# An Antibody Fv Against a Fungal Glutaredoxin

A phenylalanine stands out in the Cys-Gly-Phe-Ser motif of this glutaredoxin from Ascomycota, and the starting antibody Fv gathers both chains around it. All complexes described here are modeled, and every binding outcome is a prediction drawn from them.

Target sequence: MTMLPICLLSTEVKAAIDKAVASAPVVLFMKGTPETPQCGFSRASIQILGLQGVDPKKFTAFNVLEDPELRQGIKEYSDWPTIPQLYVEKEFIGGCDILMSMHQNGELAKLLAEKGVLVTGEPETEK

Starting Fv: VH: QVQLVQSGAEVKKPGSSVKVSCKASGGTFSKHLIGWVRQAPGQGLEWMGVIMPLLGVTDYPQRFQGRVTITADESTATAYMELRSLRSDDTAVYYCARRLRRGGRIVGYGYWGQGTLVTVSS VL: DIQMTQSPSSLSASVGDRVTITCRASDMIGKDLNWYQHKPGEAPKLLIYSASTLHTGVPSRFSGSGSGTDFTLTINNLQPEDFATYYCQQADLDETSFGGGTKVEIK

In silico complex, binder last:
Amino acid sequence: MTMLPICLLSTEVKAAIDKAVASAPVVLFMKGTPETPQCGFSRASIQILGLQGVDPKKFTAFNVLEDPELRQGIKEYSDWPTIPQLYVEKEFIGGCDILMSMHQNGELAKLLAEKGVLVTGEPETEK
Amino acid sequence: QVQLVQSGAEVKKPGSSVKVSCKASGGTFSKHLIGWVRQAPGQGLEWMGVIMPLLGVTDYPQRFQGRVTITADESTATAYMELRSLRSDDTAVYYCARRLRRGGRIVGYGYWGQGTLVTVSS
Amino acid sequence: DIQMTQSPSSLSASVGDRVTITCRASDMIGKDLNWYQHKPGEAPKLLIYSASTLHTGVPSRFSGSGSGTDFTLTINNLQPEDFATYYCQQADLDETSFGGGTKVEIK
């Protein structure tokens, strides 16, 4: 007898996540919001993206605490067990620990530059 | 060989604080997650919080928020857990533990300190 | 906080038996579930991570299964050294919790 997997990644949930990861070039699934992160790892990930200079017009975050099906579904979607999760041009990049490693070794900066998602234009002189 | 060596047993009075140390050796320190777990007599395992030393990222369960502080000193590869306003029901063995990394993923606590008995009595 | 409910709280079994311990999460956790063994006087030991992956050095008589909210630890061919208390843990990094434990007593 074959049982359906105990997996909440239905066709409908997968389609919703596909739309979410496509909604911006840089998408972060996090606990809380960029303005009010609800865990230290989500806060660190937002801080890393800010330090990298990700263009706010090219960034969207989704608060998984508002939607238990999203929280579970995104883990199955990426086959990654933790939150936060970063997607760049629909490709899963990693969680907080991966982002930090890529930040420190320059790989994140390289990826974001190659994808054209960093703030462009002249530097602010006051900053 | 990763090892976590904890400070020795302590006897404390109610109302005081205790700070237990956990020295890591045999690997890198700063990029790993160090957690603290306690077990009171006759009770189960109770998670007390976590630190990732590199960025000083900490998180605590709500029941310990405000009473526990976890810190790390990267130069000595040592994590610390301080529990304040001790009560008799804080008598427990306190463990530090480090999460494993497998295939780039952080998984369960695979390395544990030997435990530190903290006895709180008047 | 995600609550982890283990059952049974204790059981008695004979050497050679197959025992099954269950763990239920109050919310969906996917495969984000670990199992530990804890013997008196020793630190806990990781047995299984990611619901079903055996940690290095763990005997193959231990197995884990489940996804979502319902998980099972199975010990086949129970040995005298398997007398211990077993804990599940939902493995979120910033807000984790252990189940209440299942004490396995050898007859």
């Amino acid at each position: 007898m074959t049982m359906l997997p105990i997996c909440l990644l239905s066709t409908e949930v997968k389609a919703a996540i596909d739309k979410a990861v496509a909604s911006a070039p840089v998408v972060l699934f996090m606990k809380g919001t960029p303005e009010t992160p609800q865990c230290g790892f989500s806060r660190a990930s937002i801080q890393i993206l800010g330090l990298q200079g990700v263009d706010p017009k090219k960034f969207t975050a989704f608060n998984v605490l508002e939607d238990p099906e999203l929280r579970q579904g995104i883990k199955e979607y990426s086959d990654w067990p933790t939150i936060p999760q970063l997607y760049v041009e629909k490709e899963f990049i990693g969680g907080c620990d991966i982002l930090m490693s890529m930040h420190q070794n320059g790989e994140l900066a390289k990826l974001l530059a190659e994808k054209g998602v960093l703030v462009t234009g002249e530097p602010e002189t006051e900053k | 060989q990763v090892q976590l060596v904890q400070s020795g047993a302590e006897v404390k009075k109610p109302g005081s604080s205790v700070k237990v140390s956990c020295k890591a050796s045999g690997g890198t320190f700063s990029k790993h997650l160090i957690g603290w777990v306690r077990q009171a007599p006759g009770q189960g395992l109770e998670w007390m919080g976590v630190i990732m030393p590199l960025l000083g990222v900490t998180d605590y369960p709500q029941r310990f928020q405000g009473r526990v502080t976890i810190t790390a000193d990267e130069s000595t590869a040592t994590a610390y857990m301080e529990l304040r306003s001790l009560r008799s029901d804080d008598t427990a063995v306190y463990y530090c533990a480090r999460r494993l990394r497998r295939g780039g993923r952080i998984v369960g606590y695979g390395y544990w300190g030997q435990g530190t008995l903290v006895t709180v009595s008047s | 906080d995600i609550q982890m409910t283990q059952s049974p709280s204790s059981l008695s079994a004979s050497v050679g038996d197959r025992v099954t311990i269950t763990c239920r999460a109050s919310d969906m956790i996917g495969k984000d579930l670990n199992w530990y063994q804890h013997k008196p006087g020793e630190a806990p030991k990781l047995l299984i991570y990611s619901a079903s992956t055996l940690h290095t050095g763990v005997p193959s008589r231990f197995s884990g299964s489940g996804s979502g909210t319902d998980f099972t630890l199975t010990i086949n061919n129970l040995q005298p050294e398997d007398f211990a208390t077993y804990y599940c843990q939902q493995a979120d990094l910033d807000e984790t919790s252990f189940g209440g434990g299942t004490k396995v007593e050898i007859k």

Numbering runs sequentially along each chain, without an antibody numbering scheme. Each variant is built on the working design, the best so far, and compared with it.

## CDR-L1 and the tip of CDR-H2

The first variant is light-chain p.Lys31Asn/p.Asp32Ala. Lys31 has no steady contact, while Asp32 forms a salt bridge with target Lys75 and rests on target Pro81. By the model's reckoning, this variant is a weaker binder, and it is dropped. It yields no reliable pose, so the loss cannot be traced to either swap.

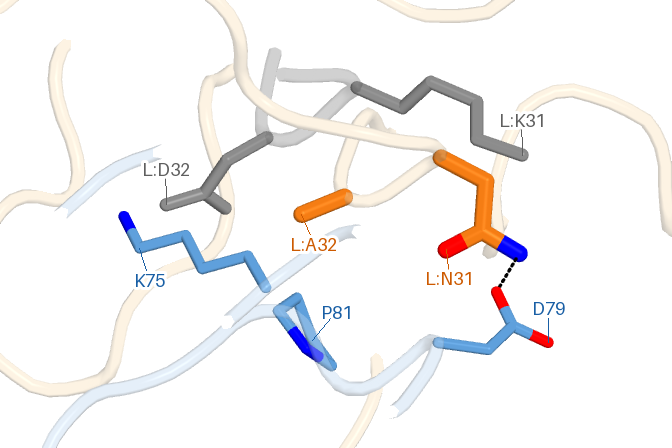
Light-chain p.Lys31Asn/p.Asp32Ala near target Lys75, Asp79 and Pro81, with old side chains gray, new ones orange and target residues blue. Here and below, any dashes link polar atoms that lie close in one sampled model; the text counts only contacts that most of the models share.

Heavy-chain p.Leu55Phe replaces a leucine lying against target Met100. The predicted effect on binding is favorable, and the swap is kept. Phe55 touches target His103 as well as Met100, probably because a broad ring covers more of this helix. Elsewhere, heavy-chain Lys31 gains a hydrogen bond to target Ser101.

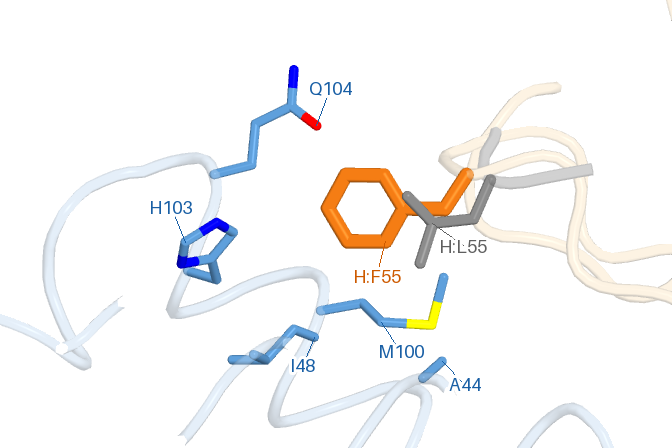
Heavy-chain p.Leu55Phe beside target Ala44, Ile48, Met100 and His103.

Light-chain p.Asp32Asn removes the charge from the residue touching target Lys75 and Pro81. Computed affinity comes out about even, and Asp32 stays. Asparagine gives up the salt bridge but still meets Pro81, suggesting that this charge contributes little.

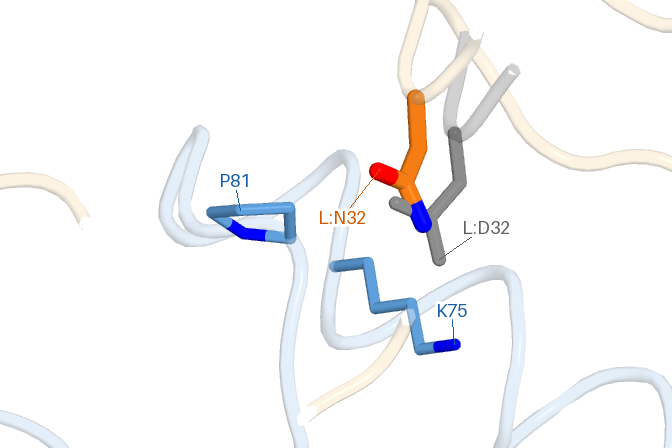
Light-chain p.Asp32Asn beside target Lys75 and Pro81.

## Charged contacts on both chains

Heavy-chain p.Lys31Leu/p.Arg101Leu replaces a lysine hydrogen-bonded to target Ser101 and an arginine salt-bridged to target Asp97. The model predicts greatly impaired binding, and the pair is discarded. No dependable pose emerges. Leucine can make neither polar interaction, a plausible cause, though the two losses cannot be separated.

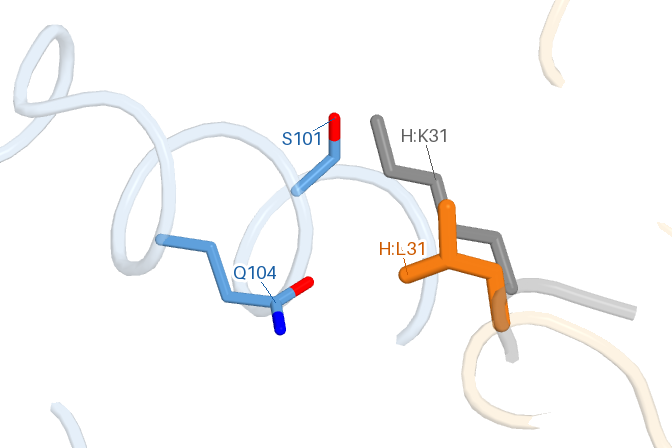
Heavy-chain p.Lys31Leu near target Ser101 and Gln104.

In light-chain p.Lys31Arg/p.Asp92Glu, the lysine has no steady partner. Asp92, in CDR-L3, now pairs with target Lys31 and Lys75, touches target Thr82 and hydrogen-bonds to the backbone of target Ile83. The model rates this variant a stronger binder, and both swaps carry forward. Glu92 forms salt bridges with target Lys31, Arg71 and Lys75, while Arg31 grazes target Pro5 and Asp79. The longer acid may span the basic cluster better, although the arginine could also contribute.

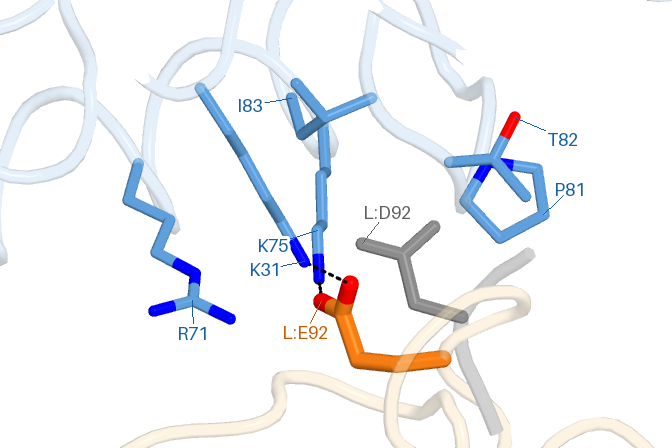
Light-chain p.Asp92Glu among target Lys31, Arg71, Lys75 and Thr82.

## Glycines and charges in the loops

The next variant combines heavy-chain p.Gly56Asp with light-chain p.Gly30Leu. Gly56 has no steady contact, and Gly30 makes a backbone hydrogen bond to target Gln72. The computed verdict on binding is favorable, and both join the working design.

The pose shifts. Leu30 lies against target Lys75, Asp79, Trp80 and Pro81, a surface glycine has no side chain to cover. Asp56 and heavy-chain Phe55 make backbone hydrogen bonds with target Arg43, and Phe55 trades target His103 for Ala44 and Leu51. Either swap, or the new seating, could account for the gain.

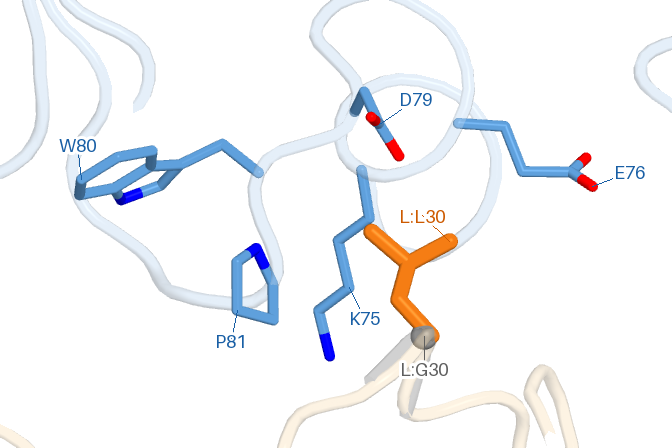
Light-chain p.Gly30Leu beside target Lys75, Asp79, Trp80 and Pro81, with the old binder laid onto the new pose.

Heavy-chain p.Gly104Asp is paired with light-chain p.Asp94Asn. Gly104 skims target Asp97, Ile98 and Ser101, while Asp94 contacts target Cys39 and Phe41 and forms a salt bridge with target Lys31. Predicted affinity comes out far behind, so neither swap is kept. The model finds no trustworthy pose. An acid placed near Asp97 and a charge removed beside Lys31 are both possible causes.

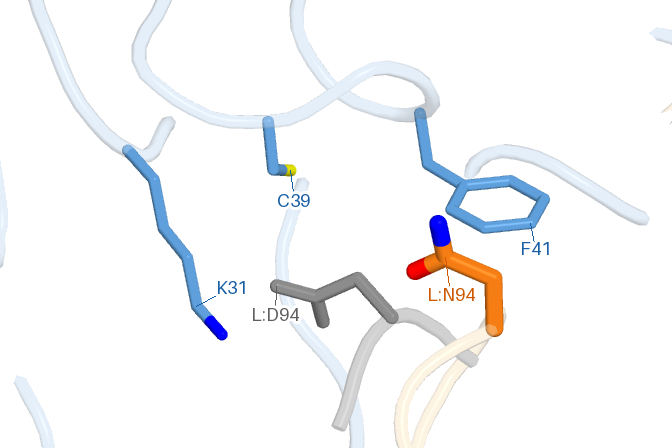
Light-chain p.Asp94Asn near target Lys31, Cys39 and Phe41, with the variant laid onto the earlier design's pose.

Light-chain p.Arg31Glu/p.Asp32Tyr alters an arginine now salt-bridged to target Asp79 and an aspartate resting on target Pro81. Modeled binding is severely impaired, and the variant is set aside. Tyr32 keeps the Pro81 contact and hydrogen-bonds to the Asp79 backbone, but Glu31 brings a like charge close to Asp79. The heavy-chain bonds to target Arg43 also disappear. Repulsion is a likely factor, though the bulky tyrosine may share responsibility.

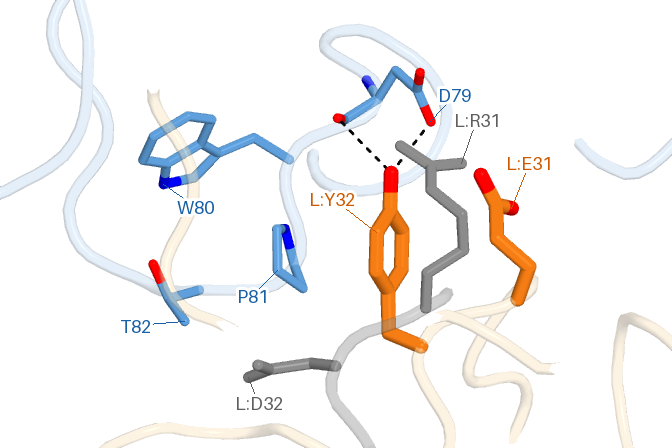
Light-chain p.Arg31Glu/p.Asp32Tyr beside target Asp79, Trp80 and Pro81.

## Around target Phe41 and Met100

Heavy-chain p.Met52Leu changes a residue in contact with target Met100. By the model's estimate, the variant is a much weaker binder, and Met52 stays. Leu52 touches both target Phe41 and Met100, but the pose moves. Despite new salt bridges from CDR-H3, heavy-chain Phe55 loses target Arg43, Ala44 and Leu51. Leucine's forked end may fit poorly where flexible methionine can adapt.

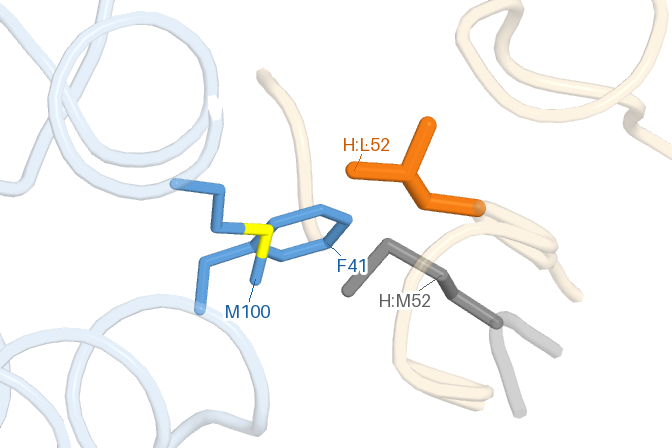
Heavy-chain p.Met52Leu beside target Phe41 and Met100.

In heavy-chain p.Val57Ile/p.Ile106Phe, Val57 sits against target Gly40 and Phe41, while Ile106 touches target Asp97 and makes a backbone hydrogen bond to it. The prediction for binding is favorable, and both swaps are adopted. Ile57 adds target Ala44, and Phe106 preserves the Asp97 contacts. Heavy-chain Arg101 gains a hydrogen bond to the Asp97 backbone, while light-chain Glu92 loses its bridge to target Lys75. Fuller nonpolar packing may explain the gain, but neither swap can claim it alone.

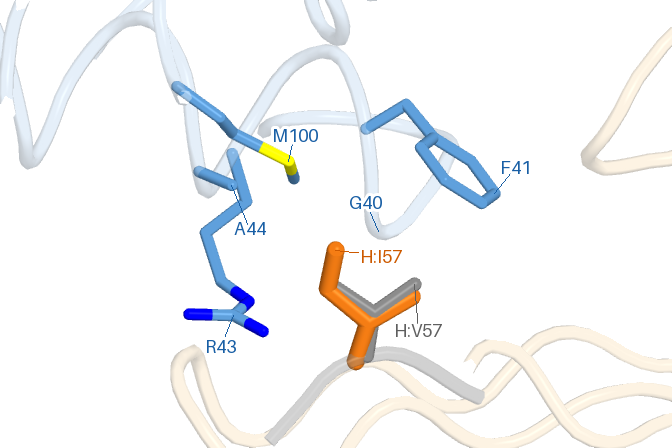
Heavy-chain p.Val57Ile beside target Gly40, Phe41 and Ala44.

Heavy-chain p.Ile57Val with light-chain p.Glu92Asp restores two starting residues. Ile57 covers target Gly40, Phe41 and Ala44, and Glu92 bridges target Lys31 and Arg71. Expected affinity falls far behind, and the working design stands. Val57 loses Ala44, and Asp92 loses Arg71, although light-chain Glu95 picks up that arginine. Each residue is one carbon shorter, so reach appears to matter in at least one place.

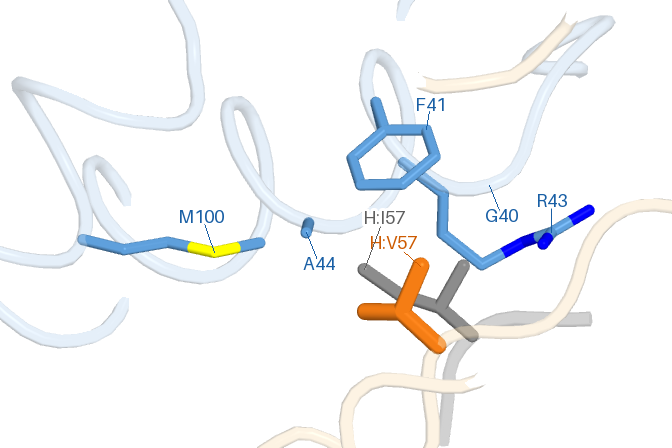
Heavy-chain p.Ile57Val beside target Gly40, Phe41 and Ala44.

Heavy-chain p.Met52Val again replaces the methionine touching target Met100. The model predicts improved binding, and valine is carried forward. Val52 meets target Phe41 and Met100, heavy-chain Leu54 gains target Met100 and Gln104, and heavy-chain Phe55 regains target Leu51. Leucine touched the same two residues as valine, so the difference probably lies in shape: the smaller side chain may let the neighboring loop settle closer.

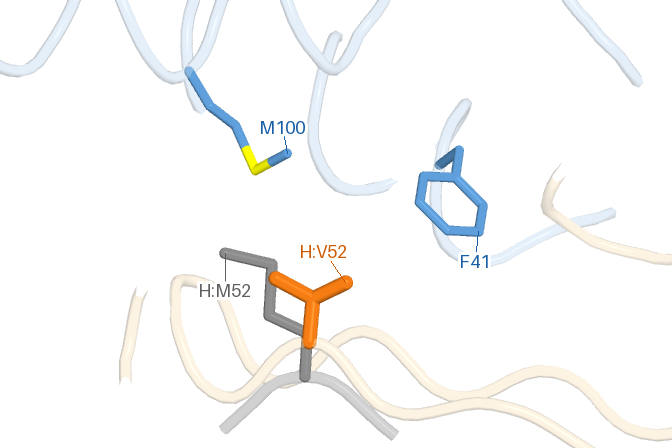
Heavy-chain p.Met52Val beside target Phe41 and Met100.

Heavy-chain p.Leu33Tyr/p.Ile57Ser changes two neighbors of target Phe41, with Ile57 also touching target Gly40, Ala44 and Met100. The variant is computed to be a far weaker binder and is dropped. Tyr33 contacts Phe41 and Met100, but Ser57 retains only Gly40, and the backbone bonds to target Arg43 vanish. A small polar serine probably leaves this nonpolar patch poorly covered, though crowding by tyrosine is also possible.

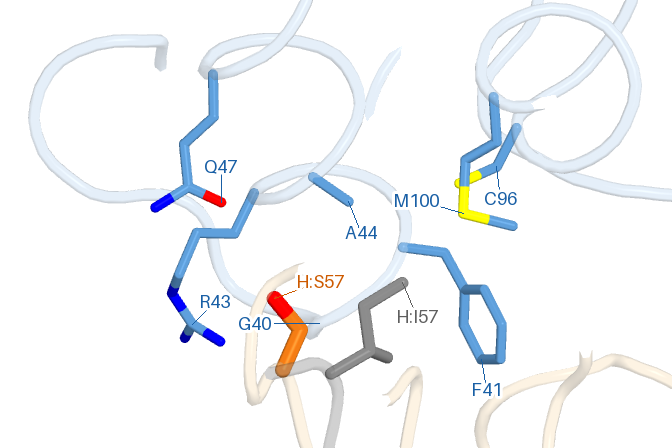
Heavy-chain p.Ile57Ser near target Gly40, Phe41, Ala44 and Met100.

## Near target Asp97 and Arg71

Heavy-chain p.Phe106Leu replaces a ring that now touches target Asp97 and Met100. The modeled effect on binding is unfavorable, so Phe106 remains. Leucine keeps the packing and backbone hydrogen bond at Asp97 but misses Met100, which suggests that the ring's longer reach is useful.

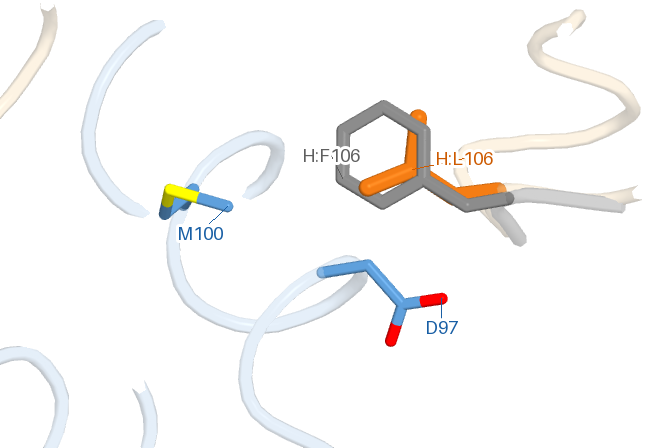
Heavy-chain p.Phe106Leu beside target Asp97 and Met100.

Light-chain p.Asp27Glu lengthens an acid that only brushes target Gln72. Predicted affinity is about level, and Asp27 stays. Glu27 gains a salt bridge with target Arg71 and a hydrogen bond to Gln72. The contacts do not explain why these bring no benefit.

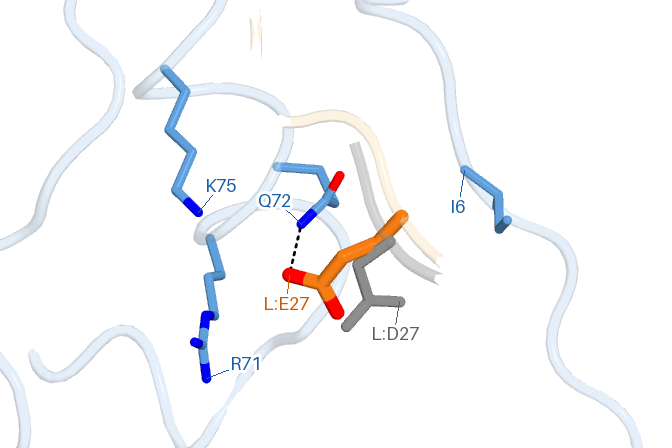
Light-chain p.Asp27Glu near target Arg71 and Gln72.

Heavy-chain p.Val52Arg replaces the valine lying against target Phe41 and Met100. The model forecasts sharply impaired binding, and valine is retained. Arg52 forms a salt bridge with target Asp97 but abandons both nonpolar contacts. The pose shifts, and heavy-chain Phe55 loses target Arg43, Ala44 and Leu51. As with leucine, a poor fit here seems to unseat the loop.

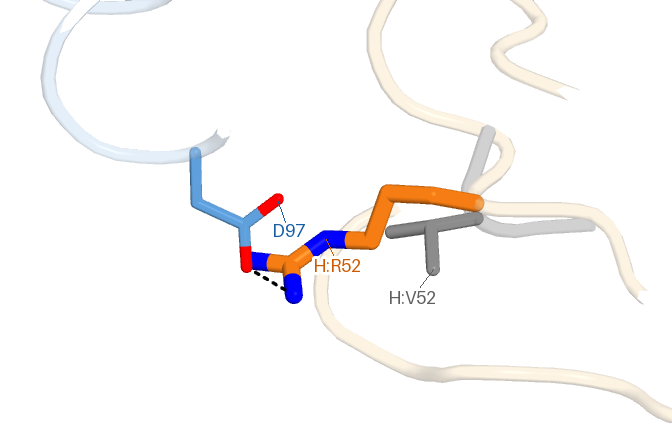
Heavy-chain p.Val52Arg near target Asp97, with the old binder laid onto the new pose.

## The assembled interface

The best design overall carries heavy-chain p.Met52Val/p.Leu55Phe/p.Gly56Asp/p.Val57Ile/p.Ile106Phe and light-chain p.Gly30Leu/p.Lys31Arg/p.Asp92Glu. It is predicted to bind far better than the starting Fv, with a confidently modeled interface.

Final Fv: VH: QVQLVQSGAEVKKPGSSVKVSCKASGGTFSKHLIGWVRQAPGQGLEWMGVIVPLFDITDYPQRFQGRVTITADESTATAYMELRSLRSDDTAVYYCARRLRRGGRFVGYGYWGQGTLVTVSS VL: DIQMTQSPSSLSASVGDRVTITCRASDMILRDLNWYQHKPGEAPKLLIYSASTLHTGVPSRFSGSGSGTDFTLTINNLQPEDFATYYCQQAELDETSFGGGTKVEIK

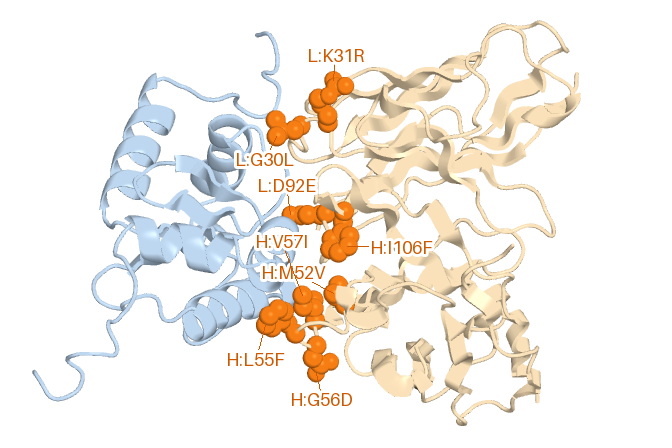
The whole final complex, with the target pale blue, the binder pale orange and side chains that differ from the start as orange spheres.

The predictions favor closely fitted nonpolar cover over target Phe41, Met100 and the adjoining helices. On the heavy chain, that means compact valine at 52 and phenylalanine at 55 and 106. Isoleucine at 57 also appears to suit this patch, though it was only changed alongside other swaps. The backbone at heavy-chain 55 and 56 holds target Arg43, a link lost in several of the weakest variants.

Around this center, with evidence from paired swaps, the predictions favor acids at light-chain 92 and 94 facing target Lys31, with the longer glutamate at 92 also reaching Arg71. They also favor leucine at light-chain 30 against target Trp80 and Pro81, and hydrogen-bonding arginine at heavy-chain 101 near target Asp97.

They argue against leucine or arginine at heavy-chain 52 and, less certainly, against shrinking heavy-chain 57 or placing acids beside target Asp79 and Asp97. An extra salt bridge is not enough to raise predicted affinity, especially when it comes at the cost of packing around target Phe41 and Met100.